# Designing a minibinder against SUFU

The target is Suppressor of fused protein (SUFU) from Planctomycetia.

Target sequence, possibly one domain: MAGADASAVVRRHLRWFFAGHAYRARQWTLGPAAEELPRLRVAEFAPGPRTGLWVYATVGAWEARDDPRLEFLIAAPERDPRHVELVTMAAWYHGRRGLGAGHTLPIGEPWLPGSSCDYFLVSLPYPFGPELEVCNLRDGHLHFLWLLPITAAEREFKVREGVEALEQRFDASALEYWVPDRASVV

Starting binder: MDELIEKYSKELKKITLKTQEEYEEYIEKAIKEYKEKYGKDLKDSPSYFDVAFLAWQALIRGR

All structures and outcomes here are model predictions, not experimental results.

## The binder's framework and the aromatic patch

Problem: What happens when binder threonine 16, in a loop, changes to serine?

Solution: Predicted affinity rises, and this design becomes the baseline. Neither residue makes lasting contact with the target, so the contacts do not explain the gain.

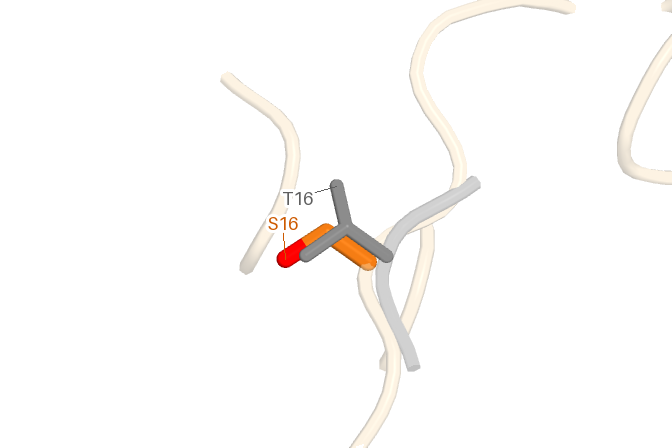
Threonine 16 to serine, with the old side chain gray and the new one orange; target residues, otherwise blue, are too distant to appear. Each close-up shows one of several predicted models, with close polar atoms joined by dashes; only those that persist from model to model count as bonds in the text.

Problem: How does mutating binder phenylalanine 53 to methionine, in helix 3, fare?

Solution: The design is predicted to bind much more weakly. Phe53 rests against the target's Met89, Trp92, Tyr93 and Pro106, while methionine misses Pro106. A rigid ring probably fills this hydrophobic patch better than a flexible chain.

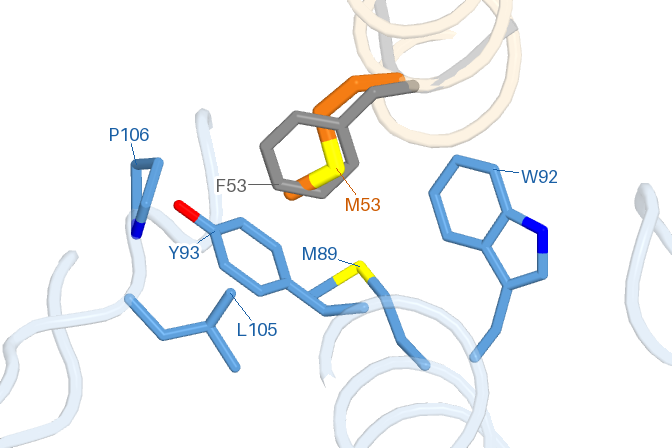
Phenylalanine 53 to methionine, beside target Met89, Trp92, Tyr93 and Pro106.

Problem: What follows from changing binder lysine 7 to glutamate in helix 1?

Solution: Predicted affinity falls sharply. Neither residue engages the target. Elsewhere, binder Gln57 gains a hydrogen bond to the backbone of target Ile107, while binder Tyr23 and Trp56 lose target Pro32 and Ala33, respectively. The charge reversal may act indirectly.

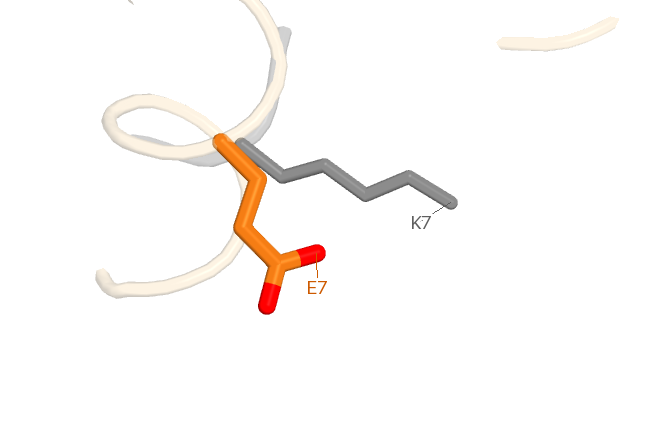
Lysine 7 to glutamate, with no target residue near enough to draw.

## Along helix 3 and its neighbours

Problem: What does mutating binder isoleucine 60 to methionine do?

Solution: Predicted affinity increases, and Met60 joins Ser16 in the baseline. Methionine keeps isoleucine's contacts with target Arg82, Glu85, Met89 and Glu109 and adds Leu86 and Ile107. The unbranched chain may help by reaching more nonpolar surface. The Gln57 and Trp56 shifts seen with Glu7 recur, so they are a less likely explanation.

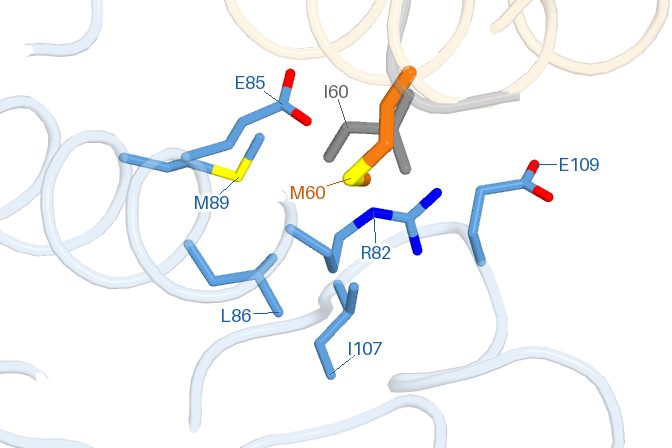
Isoleucine 60 to methionine, among target Arg82, Glu85, Leu86, Met89, Ile107 and Glu109.

Problem: Next door, what comes of changing binder leucine 59 to phenylalanine?

Solution: By the model, this design is far less likely to bind. Both side chains touch target Leu30. Binder Trp56 regains target Ala33, but binder Arg61 loses its salt bridge to target Glu109, suggesting that the bulkier ring displaces the helix end.

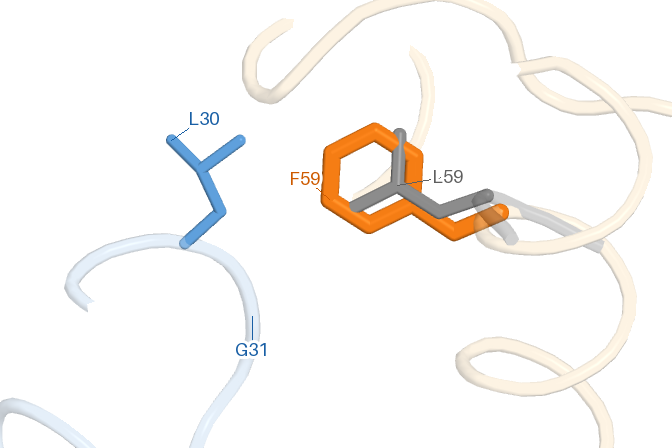
Leucine 59 to phenylalanine, near target Leu30 and Gly31.

Problem: How does the binder respond to mutating glutamine 57 to aspartate?

Solution: Predicted affinity is much lower, and the model cannot place the binder reliably. Gln57 hydrogen-bonds to the target backbone at Pro106 and Ile107 and lies against Ile107 and Gly108. Aspartate is shorter and cannot donate hydrogen bonds from its charged side chain, so it probably suits this loop poorly.

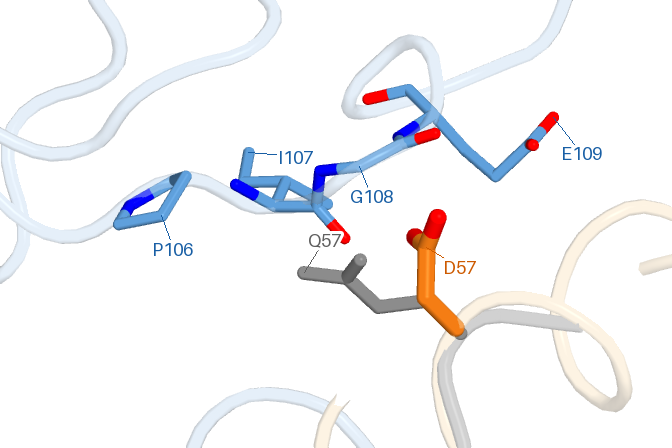
Glutamine 57 to aspartate, overlaid on the earlier pose, with target Pro106, Ile107, Gly108 and Glu109.

Problem: What if the binder combines tyrosine 23 to tryptophan, in helix 2, with phenylalanine 49 to aspartate, in helix 3?

Solution: Predicted affinity decreases. Trp23 keeps tyrosine's contacts with target Gly31 and Pro32. Phe49 lies against target Trp92, Tyr93, Arg96 and Arg97, whereas Asp49 forms salt bridges with the arginines and leaves the aromatic rings. Charge pairing may not repay the lost packing, though neither mutation is tested alone.

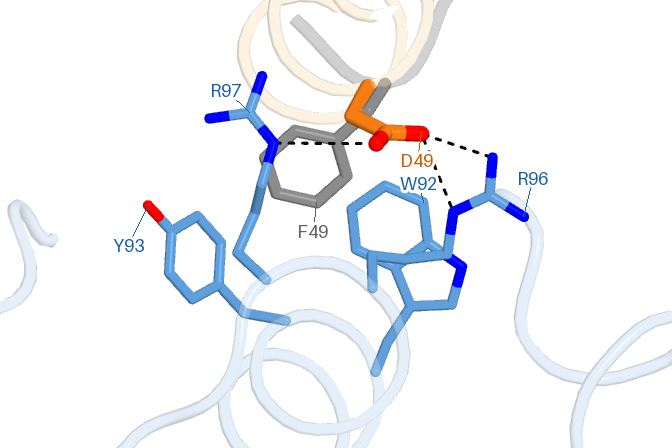
Phenylalanine 49 to aspartate, facing target Trp92, Tyr93, Arg96 and Arg97.

Problem: At the binder's C-terminus, what is the effect of arginine 63 to lysine?

Solution: Much weaker binding is predicted. Like arginine, lysine touches target Trp28 and Leu30 and pairs with Glu85, so its own contacts offer no explanation. Binder Arg61, however, loses its packing and salt bridge with target Glu109, which may contribute.

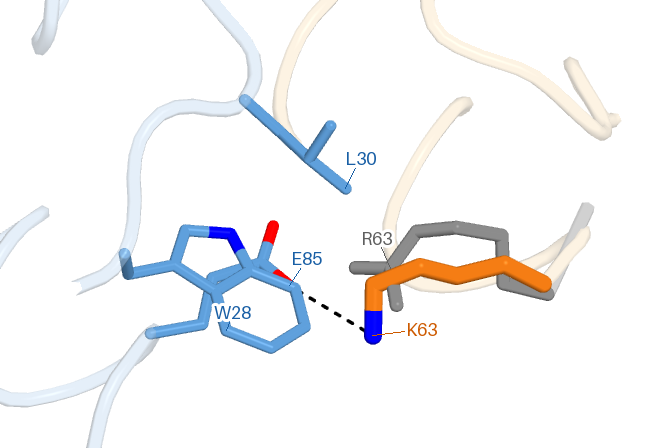
Arginine 63 to lysine, with target Trp28, Leu30 and Glu85.

Problem: What does adding a hydroxyl do, taking binder phenylalanine 49 to tyrosine?

Solution: Predicted affinity falls. Tyr49 keeps target Trp92 and Arg96 but loses Tyr93 and Arg97, and binder Leu59 parts from target Leu30. Asp49 also loses target Tyr93, hinting that this ring contact matters.

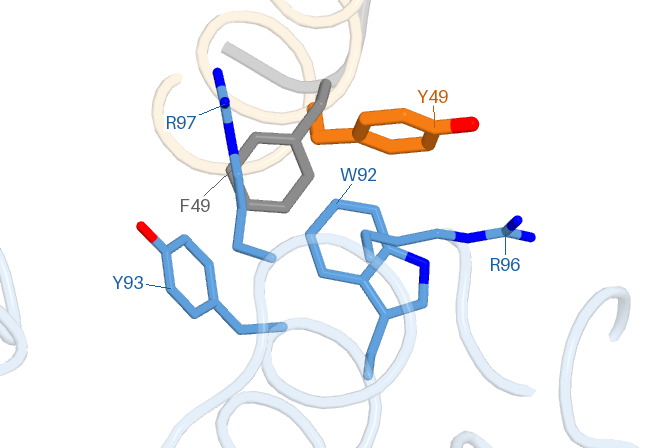
Phenylalanine 49 to tyrosine, beside target Trp92, Tyr93, Arg96 and Arg97.

Problem: How does the design fare on changing binder glutamine 57 to arginine?

Solution: Its predicted affinity is far lower. Arginine trades glutamine's hydrogen bonds to the target backbone for salt bridges with target Glu85 and Glu109, and comes close to the like-charged Arg82. Binder Met60 also loses target Met89, Ile107 and Glu109. Together with Asp57, this suggests that the site prefers a neutral amide.

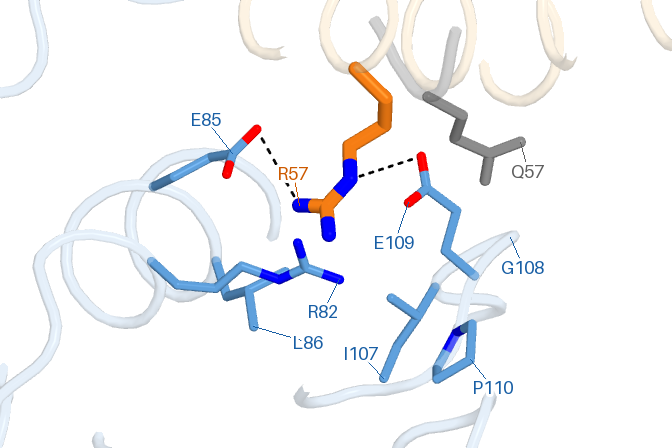
Glutamine 57 to arginine, among target Arg82, Glu85, Ile107 and Glu109.

Problem: What results from pairing binder tyrosine 8 to histidine, in helix 1, with methionine 60 to leucine?

Solution: Predicted affinity is about unchanged, and the baseline keeps Tyr8 and Met60. Position 8 has no steady target contact either way. Leu60 retains target Arg82, Glu85, Leu86 and Glu109 but loses Met89 and Ile107. Those contacts may be dispensable, unless His8 offsets their loss.

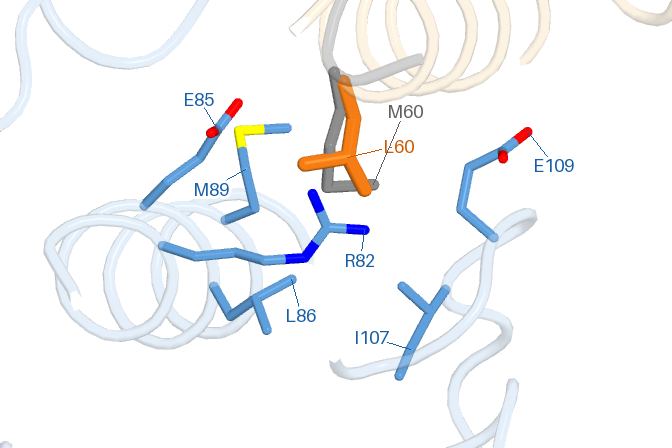
Methionine 60 to leucine, with target Arg82, Glu85, Leu86, Met89, Ile107 and Glu109.

Problem: In the middle of binder helix 3, what do phenylalanine 53 to leucine and tryptophan 56 to histidine do together?

Solution: Predicted affinity falls steeply, and no dependable binding arrangement emerges. In the baseline, Trp56 nestles among target Pro32, Glu85, Thr88, Met89 and Trp92 and hydrogen-bonds to Glu85, while Phe53 covers the adjoining patch. Smaller side chains probably underfill this surface, though the two effects cannot be separated.

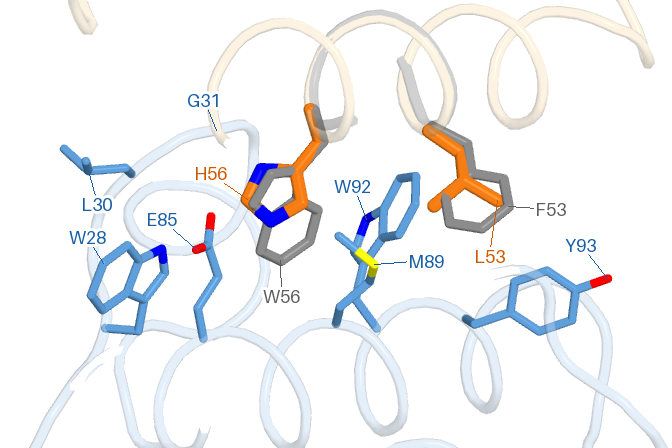
Phenylalanine 53 to leucine and tryptophan 56 to histidine, overlaid on the earlier pose, near target Leu30, Glu85, Met89, Trp92 and Tyr93.

## Helix 2 and the target loop it faces

Problem: What happens on mutating binder glutamine 20 to leucine?

Solution: The model finds binding much less likely and leaves the binder's placement uncertain. Gln20 touches target Leu30 and hydrogen-bonds to the backbone of Gly31. Leucine's side chain cannot form that bond, which may be what anchors helix 2.

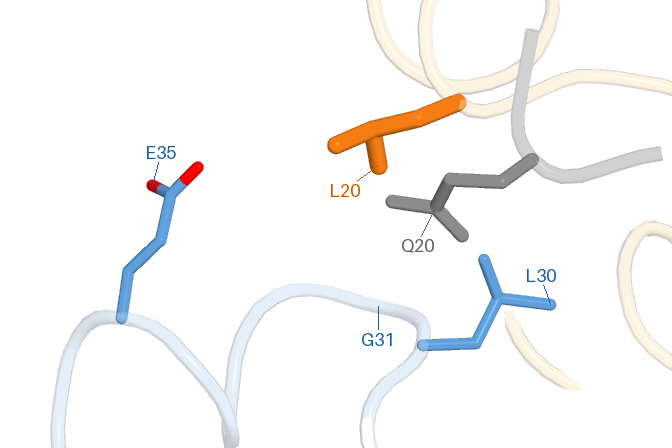
Glutamine 20 to leucine, near target Leu30, Gly31 and Glu35.

Problem: What does removing a hydroxyl do, taking binder tyrosine 23 to phenylalanine?

Solution: Predicted affinity holds roughly steady, and Tyr23 stays. Either ring lies against target Gly31 and Pro32, so the hydroxyl appears to add little.

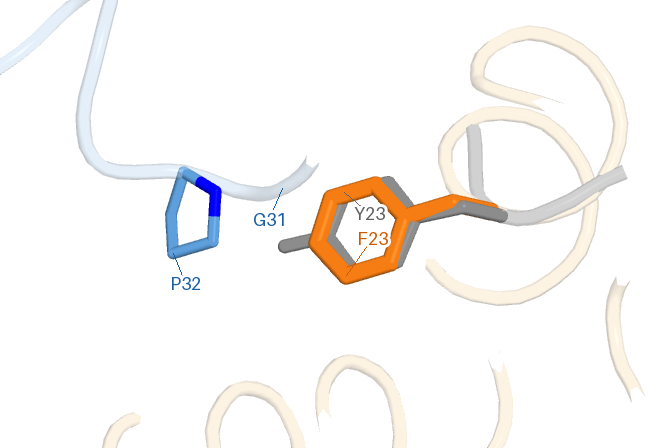
Tyrosine 23 to phenylalanine, against target Gly31 and Pro32.

Problem: How does the binder fare with both glutamate 28 to lysine and alanine 30 to valine?

Solution: It is predicted to bind more tightly, and both mutations enter the baseline. Neither position has a persistent target contact before or after. An effect on the binder's fold or overall charge is possible, but neither mutation can be credited alone.

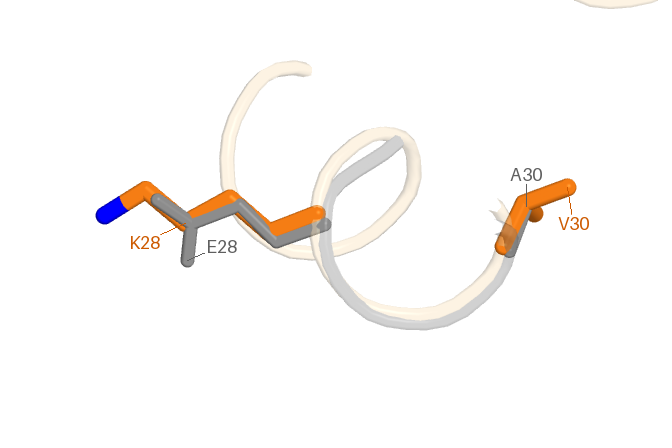
Glutamate 28 to lysine and alanine 30 to valine, with no target residue near enough to draw.

## The patch around target Trp92

Problem: What follows from mutating binder phenylalanine 53 to glutamate?

Solution: Predicted affinity decreases greatly, and the model settles on no reliable complex. Replacing the ring that meets target Met89, Trp92, Tyr93 and Pro106 probably removes packing and puts a charge against a nonpolar surface.

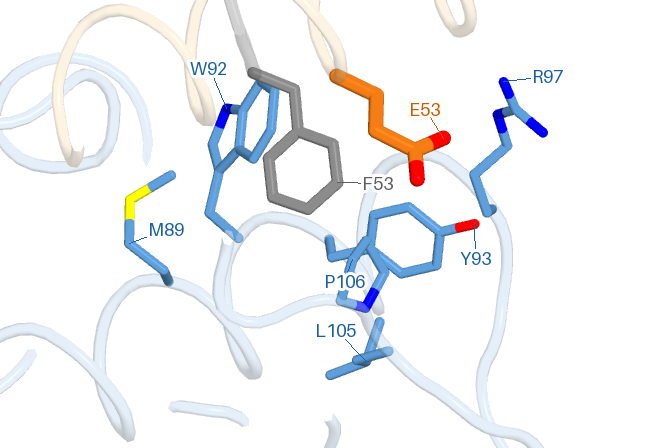
Phenylalanine 53 to glutamate, with target Met89, Trp92, Tyr93, Arg97 and Pro106.

## The whole interface

The best design carries threonine 16 to serine, glutamate 28 to lysine, alanine 30 to valine and isoleucine 60 to methionine. Its predicted affinity is far higher than the starting binder's.

Final binder: MDELIEKYSKELKKISLKTQEEYEEYIKKVIKEYKEKYGKDLKDSPSYFDVAFLAWQALMRGR

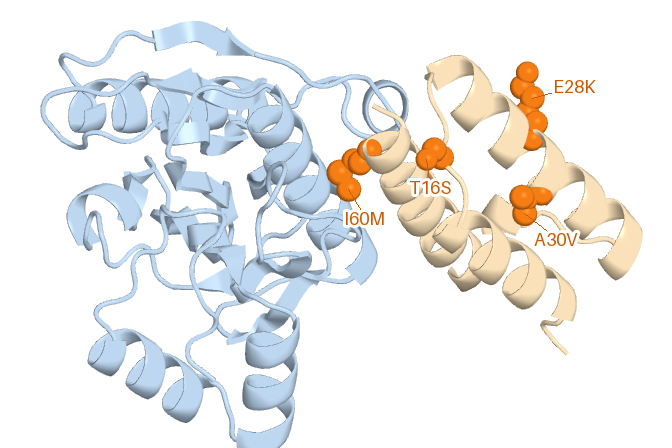
The final complex, with the target pale blue, the binder pale orange and the mutated side chains as orange spheres.

The predictions favor an aromatic face on binder helix 3: Phe49 and Phe53 against target Trp92 and Tyr93, and Trp56 spanning target Pro32, Met89 and Trp92. Binder position 60 suits methionine, and perhaps leucine, while position 23 accepts tyrosine or phenylalanine.

Around this core, they favor glutamines at binder positions 20 and 57 to hydrogen-bond with the target's loop backbones. They also favor keeping binder Leu59 and Arg63 against target Leu30, with binder Arg61 paired to target Glu109.

The changes to avoid, by the model, are replacing the core rings, putting a charge at binder position 57 or leucine at 20, and introducing Phe59 or Lys63. New salt bridges do not make up for lost packing or backbone bonds in these designs. Binder positions outside the interface also deserve attention, since they move predicted affinity in both directions.